# Reading a minibinder interface, swap by swap

The starting design is a helical minibinder of 85 residues, for which modelling finds no reliable way to sit on its target, an aspartyl-phosphate phosphatase of the Spo0E family from Shouchella. Nothing here is assayed: all structures and all effects on binding are computed.

Target sequence: MDVYYIRLSLAEIKLDLLSFAYQAATSGFDEIEHSGEQLTAIVKKVDQLDEVLERVIRKKEIGKIRDE

Starting binder: NKQRKLKVLALEFSADYMLGFLLMMNRGISNEEIERRLGKFTEESIEDIARESGVPKEEVKRVVERIARFNFKLLTNFRRKLENQ

Predicted structure:
């Protein structure tokens, strides 16, 4: 379950970044009115992914203690 | 269609570069250290893109390094504004 969520989240973030990179290449950032808002939204998704990864790491460490 | 392959691979490099910066920024890594790590990634990407596209390495290097410099400037400016709020 966590693996599928992580893969889906990474795909969404990469799609957002590809879209942003394409806009930069075609329009120039001087003309992209909301570039700061777009980047902030992407950072929020990165933060959420980092939280999921941290939980996966903690569960793995707890599982090792229980199996000993 | 070497040039079409180059454009696609350069766009993917740009997105991967930005992702790497944002992940390292979120972990509090300094801009100087991010630049070093992404510099290595950029060099490796130039080799991979030249191999995959069939475009001469010097042309790939010119395109990819221009993207890297632009992205680094953009993202460091964004980081500075974010941290000054």
């Amino acid at each position: 379950m966590d693996v599928y969520y992580i893969r889906l989240s990474l795909a969404e973030i990469k799609l957002d970044l590809l879209s942003f990179a394409y806009q930069a290449a075609t329009s120039g950032f001087d003309e992209i009115e909301h570039s700061g808002e777009q980047l902030t939204a992407i950072v929020k998704k990165v933060d959420q992914l980092d939280e999921v990864l941290e939980r996966v790491i903690r569960k793995k460490e707890i599982g090792k203690i229980r199996d000993e | 269609n070497k040039q079409r392959k180059l454009k696609v691979l350069a766009l993917e490099f740009s997105a991967d570069y930005m992702l790497g910066f944002l992940l390292m920024m979120n972990r509090g890594i300094s801009n100087e250290e991010i630049e070093r790590r992404l510099g290595k990634f950029t060099e490796e990407s130039i080799e991979d893109i030249a191999r995959e596209s069939g475009v001469p390495k010097e042309e790939v290097k010119r395109v990819v390094e221009r993207i890297a410099r632009f992205n680094f400037k953009l993202l460091t400016n964004f980081r500075r504004k974010l941290e000054n709020q």

Each step makes swaps in the binder and is compared with the baseline, the best design so far.

## Step 1: p.Asn26His

Problem: Is the p.Asn26His variant predicted to bind more strongly?

Solution: No, it appears to bind more weakly. Neither the amide nor the larger imidazole at this helix 1 position yields a dependable pose, so contacts cannot tell us why.

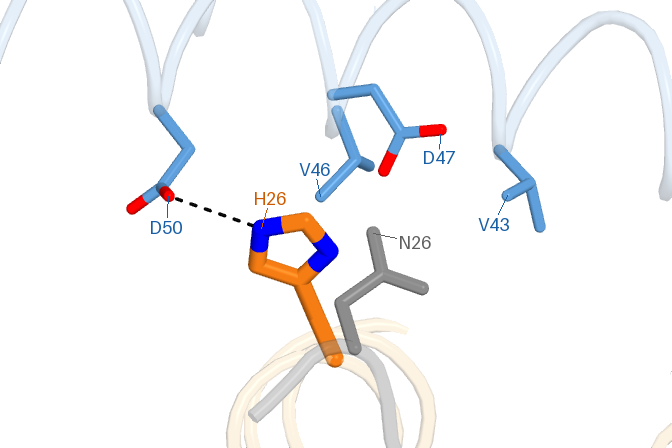
The p.Asn26His swap near target Val43, Val46, Asp47 and Asp50, with the old side chain gray, the new one orange and target residues blue. These views use one predicted model apiece and draw its polar contacts as dashes; the description keeps to bonds found in a majority of the models.

## Step 2: p.Phe78Leu

Problem: Predict the consequence of p.Phe78Leu for target engagement.

Solution: Probably no change. The previously unplaced binder now rests Leu78, in helix 3, against target Leu39. This hydrophobic pairing brings no clear advantage, and Phe78 stays.

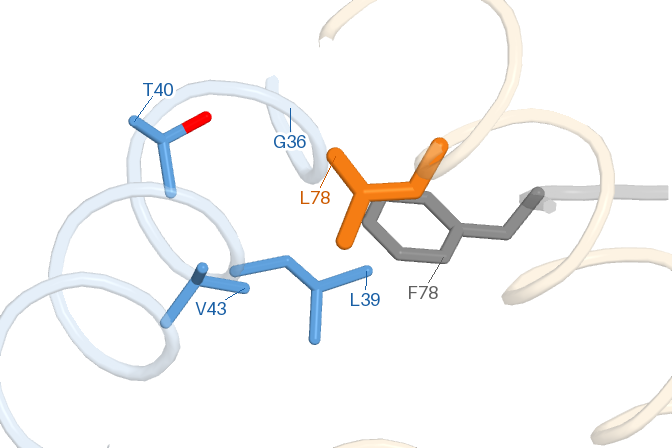
The p.Phe78Leu swap with target Gly36, Leu39, Thr40 and Val43.

## Step 3: p.Asn26Val

Problem: Does the model have p.Asn26Val binding more tightly than the baseline?

Solution: Yes, it is predicted to bind more tightly. Where Asn26 gave no settled pose, Val26 nestles against target Val46 and Asp50. A compact, nonpolar side chain seems to suit this spot, and the variant becomes the baseline.

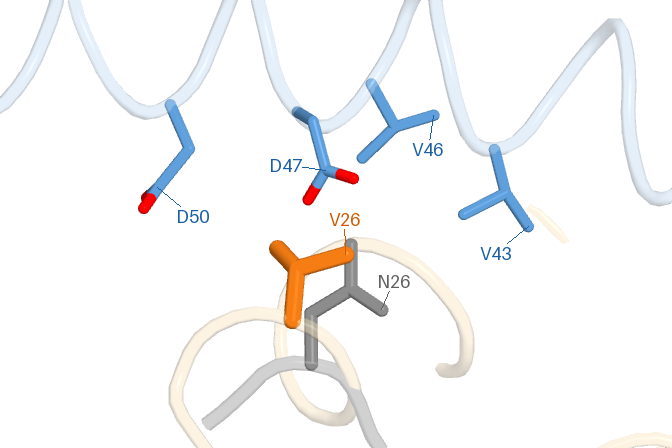
The p.Asn26Val swap with target Val43, Val46, Asp47 and Asp50.

## Step 4: p.Arg27Glu

Problem: Do you expect p.Arg27Glu to leave the target bound more firmly?

Solution: No, less firmly, by prediction. Arg27 in helix 1 lies against target Asp50 and forms a salt bridge with it. Glutamate presumably turns attraction into repulsion, and the pose becomes uncertain. We keep arginine.

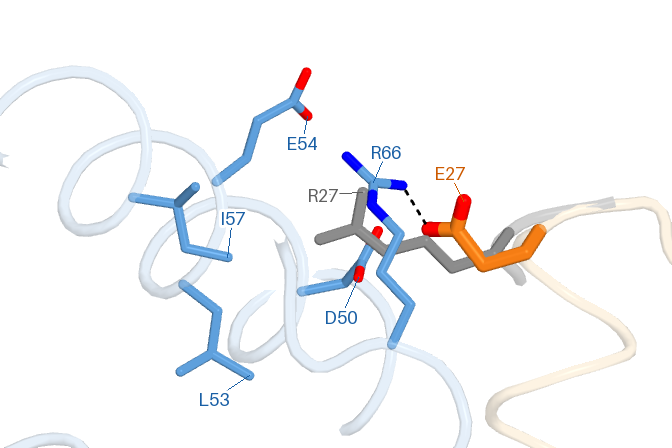
The p.Arg27Glu swap with target Asp50, Leu53 and Glu54.

## Step 5: p.Val26Leu and p.Phe78Val

Problem: Would p.Val26Leu with p.Phe78Val be considered affinity-maturing?

Solution: No, the pair sharply erodes predicted affinity. In the baseline, Val26 meets target Val46 and Asp50, while Phe78 covers target Leu39, Thr40 and Val43. The variant has no trustworthy placement. Leucine may crowd its site, or valine may fall short; we cannot separate the two.

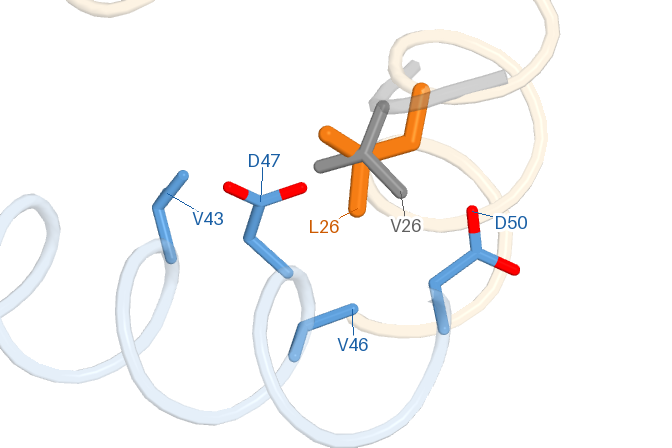
The p.Val26Leu swap with target Val43, Val46, Asp47 and Asp50.

## Step 6: p.Leu23Met and p.Asn77Asp

Problem: Is a variant carrying p.Leu23Met and p.Asn77Asp predicted to bind more strongly?

Solution: No, it appears far weaker, and its pose is unresolved. Leu23 in helix 1 touches target Val46, while Asn77 in helix 3 has no consistent partner. Methionine's flexibility or aspartate's charge could be responsible.

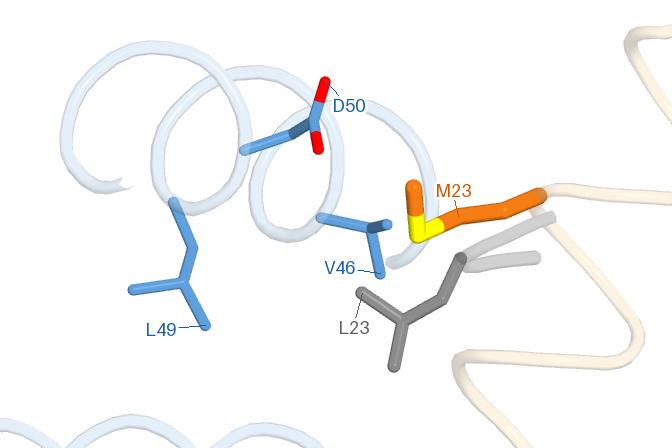
The p.Leu23Met swap with target Val46, Leu49 and Asp50.

## Step 7: p.Phe70His

Problem: What should p.Phe70His do to target engagement?

Solution: Probably weaken it. Phe70 in helix 3 makes no lasting target contact in this baseline, whereas His70 reaches Phe29 in a target loop. The added contact does not explain the decline, and phenylalanine stays.

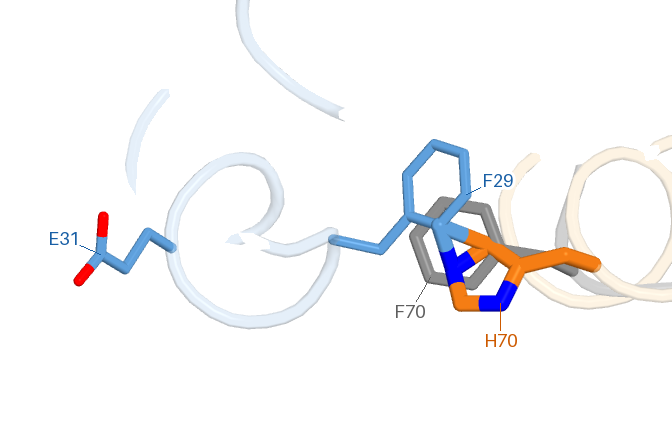
The p.Phe70His swap with target Phe29 and Glu31.

## Step 8: p.Leu11Met and p.Leu74Ile

Problem: With p.Leu11Met and p.Leu74Ile, is modelled binding tighter than the baseline's?

Solution: No, modelled binding is weaker. Leu11 in helix 1 sits against target Ala21 and Tyr22, and Leu74 in helix 3 against target Phe20. Both replacements are hydrophobic, yet the binder no longer docks reliably, suggesting that shape matters at one or both sites.

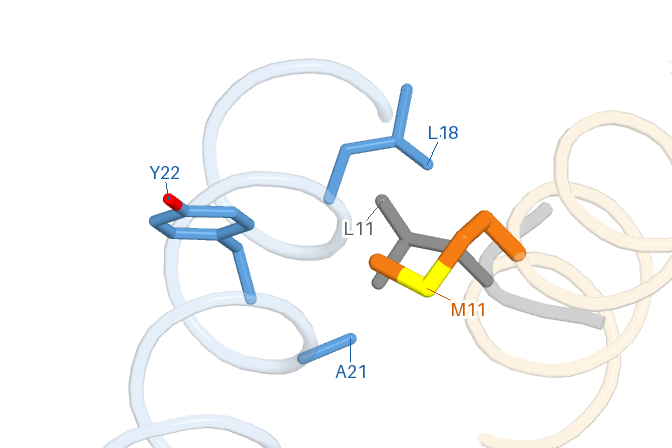
The p.Leu11Met swap with target Leu18, Ala21 and Tyr22.

## Step 9: p.Ala15Leu

Problem: What is your prediction: does p.Ala15Leu hold the target more firmly?

Solution: No, it is expected to hold less firmly. Ala15 in helix 1 tucks against target Leu17 and Leu18. Leucine leaves the pose in doubt, perhaps because there is little room beyond a methyl group.

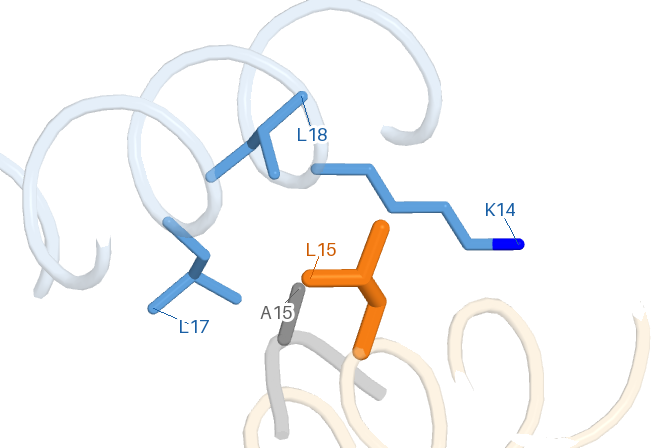
The p.Ala15Leu swap with target Lys14, Leu17 and Leu18.

## Step 10: p.Val26Tyr

Problem: Would p.Val26Tyr count as an affinity-maturing swap?

Solution: No, computed affinity falls steeply. Valine's fit against target Val46 and Asp50 gives way to no dependable pose. The ring is probably too bulky, consistent with the setbacks involving histidine and leucine here.

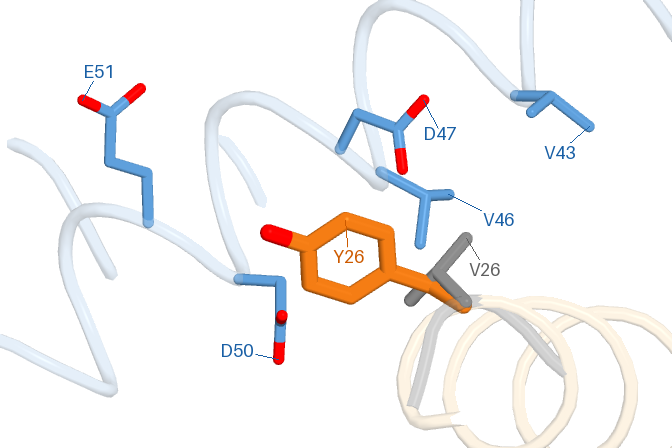
The p.Val26Tyr variant laid onto the earlier design's pose, with target Val46, Asp47 and Asp50.

## Step 11: p.Glu12Tyr and p.Leu22Phe

Problem: Are p.Glu12Tyr and p.Leu22Phe together predicted to strengthen binding?

Solution: Yes, binding appears stronger. Both lie in helix 1. Glu12 only grazes target Leu18, whereas Tyr12 leans on it. Leu22 meets target Val46, whereas Phe22 also reaches target Leu17, Leu39, Ile42 and Val43. Fuller hydrophobic packing plausibly outweighs a lost salt bridge between binder Asp16 and target Lys14. Both swaps enter the baseline, sharing the credit.

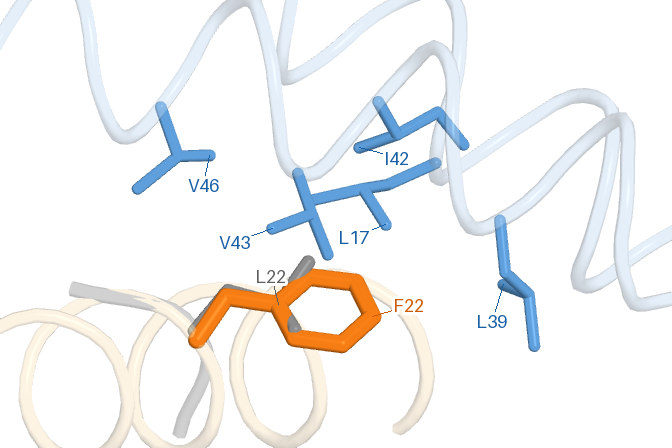
The p.Leu22Phe swap with target Leu17, Leu39, Ile42, Val43 and Val46.

## Step 12: p.Tyr12Ile and p.Phe22Trp

Problem: Predict how p.Tyr12Ile with p.Phe22Trp affects engagement.

Solution: Probably much weaker engagement. Tyr12 on target Leu18 and Phe22 in its hydrophobic pocket give way to an unsettled complex. Tryptophan may overfill the pocket, although losing the tyrosine ring could also matter.

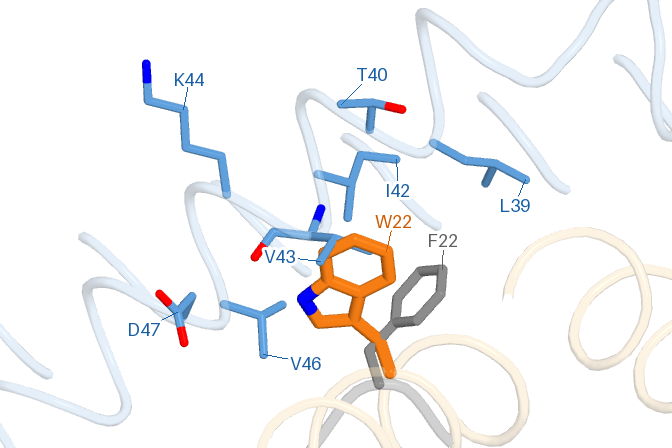
The p.Phe22Trp swap, laid onto the earlier design's pose, with target Leu39, Ile42, Val43 and Val46.

## Step 13: p.Asn71Tyr

Problem: Should the p.Asn71Tyr variant bind more tightly than the baseline?

Solution: Yes, far more tightly, the model says. Asn71 in helix 3 has no steady partner, but Tyr71 lies against target Phe20. The longer, aromatic side chain likely covers nonpolar surface that asparagine leaves unused. This is our new baseline.

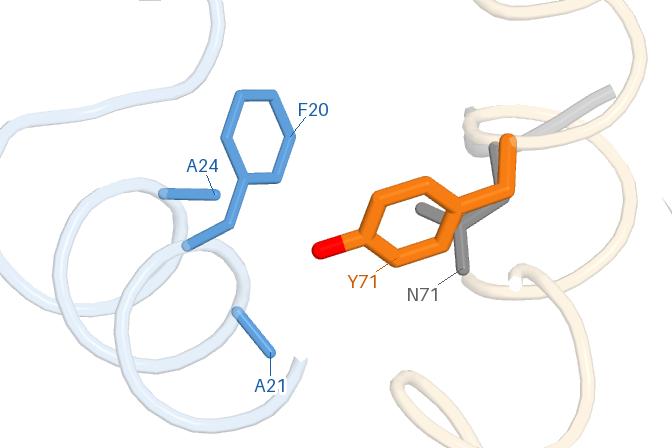
The p.Asn71Tyr swap with target Phe20, Ala21 and Ala24.

## Step 14: p.Leu11Ile and p.Ala15Glu

Problem: Would you expect p.Leu11Ile and p.Ala15Glu to leave the target more firmly bound?

Solution: No, far less firmly in the prediction. The binder shifts. Ile11 lacks leucine's hold on target Ala21 and Tyr22, and Glu15 trades alanine's contacts with target Leu17 and Leu18 for packing and a salt bridge with target Lys14. Binder Leu23 also leaves target Val46, and binder Val26 leaves target Asp47. The salt bridge apparently cannot repay so much lost packing.

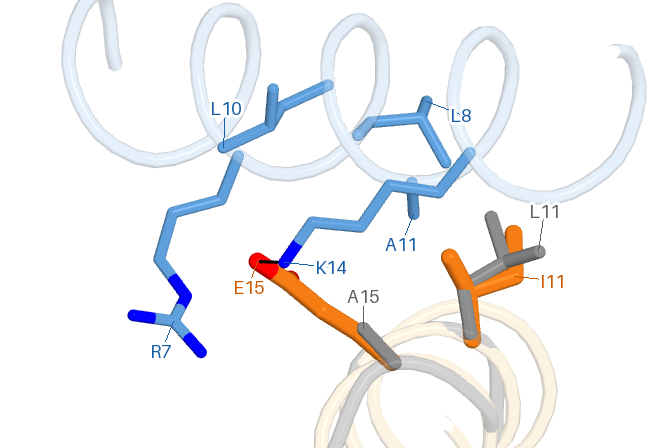
The p.Ala15Glu and p.Leu11Ile swaps, with the old binder laid onto the new pose, near target Arg7, Leu10 and Lys14.

## Step 15: p.Leu19Trp and p.Phe78Arg

Problem: Does combining p.Leu19Trp and p.Phe78Arg mature affinity?

Solution: No, it severely erodes predicted affinity, and no convincing pose remains. Leu19 in helix 1 fits against target Leu10, Lys14 and Leu17, and Phe78 against target Leu39, Thr40 and Val43. Extra bulk at the first site or charge at the second could disrupt these largely nonpolar contacts.

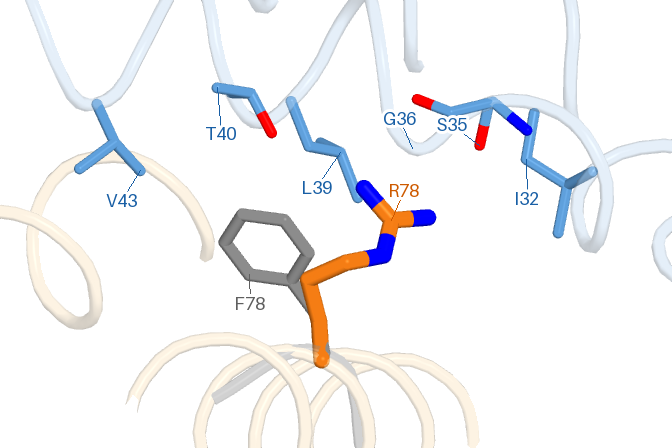
The p.Phe78Arg swap, laid onto the earlier design's pose, with target Leu39, Thr40 and Val43.

## Step 16: p.Leu23Phe and p.Val63Leu

Problem: Is the variant with p.Leu23Phe and p.Val63Leu predicted to bind more strongly?

Solution: Yes, it appears to. Phe23 keeps leucine's contact with target Val46 and extends to target Leu49, Asp50 and Leu53. Position 63 in helix 3 makes no steady target contact either way. Binder Leu74 gains target Leu39, while binder Met25 loses target Val43. The ring's reach is a plausible cause, though not isolated, and both swaps join the baseline.

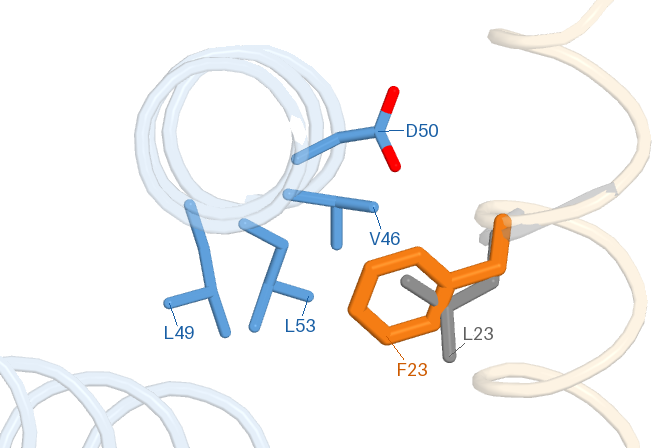
The p.Leu23Phe swap with target Val46, Leu49, Asp50 and Leu53.

## Step 17: p.Phe22Tyr and p.Phe78Met

Problem: What do p.Phe22Tyr and p.Phe78Met mean for engagement?

Solution: Probably far weaker engagement, with no secure placement. Both baseline phenylalanines press on target Leu39 and Val43. Tyrosine may bury a hydroxyl without a partner, and methionine may cover the surface less well than a ring.

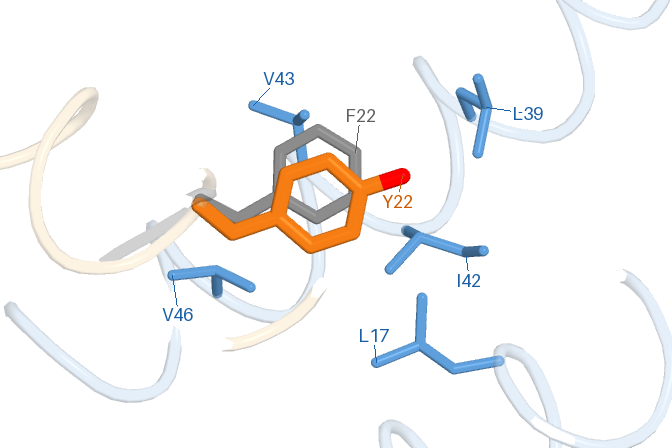
The p.Phe22Tyr swap with target Leu17, Leu39, Ile42, Val43 and Val46.

## Step 18: p.Leu74Arg and p.Phe78Ala

Problem: Is binding computed to be tighter with p.Leu74Arg and p.Phe78Ala?

Solution: No, it is computed to be much weaker. Arg74 meets target Phe29 instead of Phe20 and Leu39. Ala78 merely brushes target Leu39, giving up target Thr40 and Val43. Binder Phe70 loses target Ala24, and binder Leu75 loses target Leu39. Together the swaps seem to loosen helix 3's hydrophobic grip.

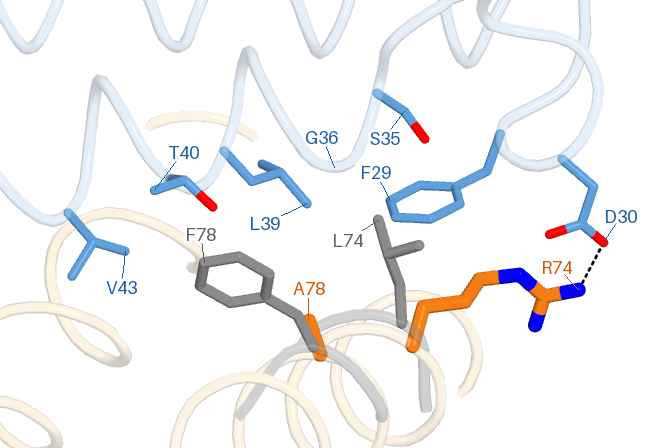
The p.Phe78Ala and p.Leu74Arg swaps with target Phe29, Leu39, Thr40 and Val43.

## Step 19: p.Ser14Asp

Problem: Do you think p.Ser14Asp leaves the target bound more firmly?

Solution: No, the prediction is far less firmly. Ser14 in helix 1 just skims target Ala21, yet aspartate leaves the binder without a reliable pose. A charge beside this nonpolar surface may be costly.

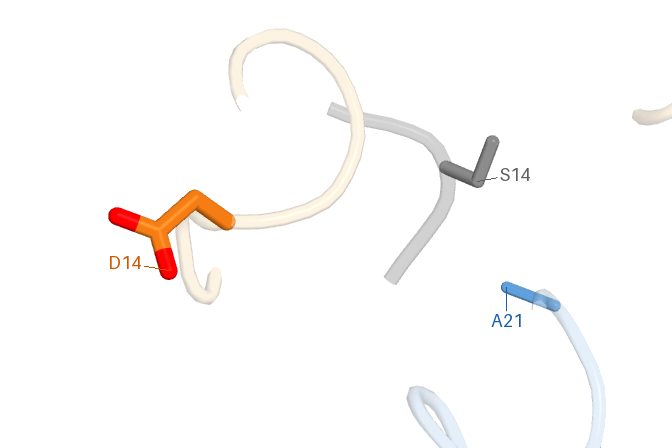
The p.Ser14Asp variant laid onto the earlier design's pose, with target Ala21.

## The resulting design

The best design comes from step 16 and carries p.Glu12Tyr, p.Leu22Phe, p.Leu23Phe, p.Asn26Val, p.Val63Leu and p.Asn71Tyr. Its predicted binding far exceeds the starting design's, and its interface is confidently modelled.

Final binder: NKQRKLKVLALYFSADYMLGFFFMMVRGISNEEIERRLGKFTEESIEDIARESGVPKEEVKRLVERIARFYFKLLTNFRRKLENQ

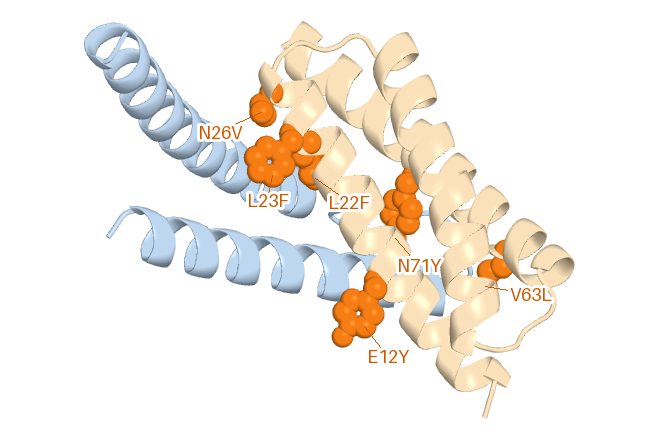
The whole final complex, target pale blue and binder pale orange, with side chains that differ from the start as orange spheres.

## What this target wants

The predictions favor a broad hydrophobic face built from binder helices 1 and 3. In helix 1, Phe22 fills the pocket around target Leu17, Leu39, Ile42, Val43 and Val46, and Phe23 extends toward target Leu53. Leu11, Tyr12, Met18 and Leu19 supply nonpolar packing along the target helix from Leu10 to Tyr22. Small side chains suit binder positions 14, 15 and 26, and a positive charge at 27 complements target Asp50.

In helix 3, the predictions favor aromatic Tyr71 against target Phe20, with Leu74, Leu75 and Phe78 around target Leu39. Binder Ile67 and Phe70 meet target Phe29, and binder Arg66 hydrogen-bonds to the backbone of target Gly28.

They disfavor bulk at binder positions 15 and 26, negative charge at 14 and 27, and histidine at 70. On the less certain evidence of paired swaps, they also argue against enlarging Phe22, shrinking Phe78 drastically, or putting charge into the hydrophobic face.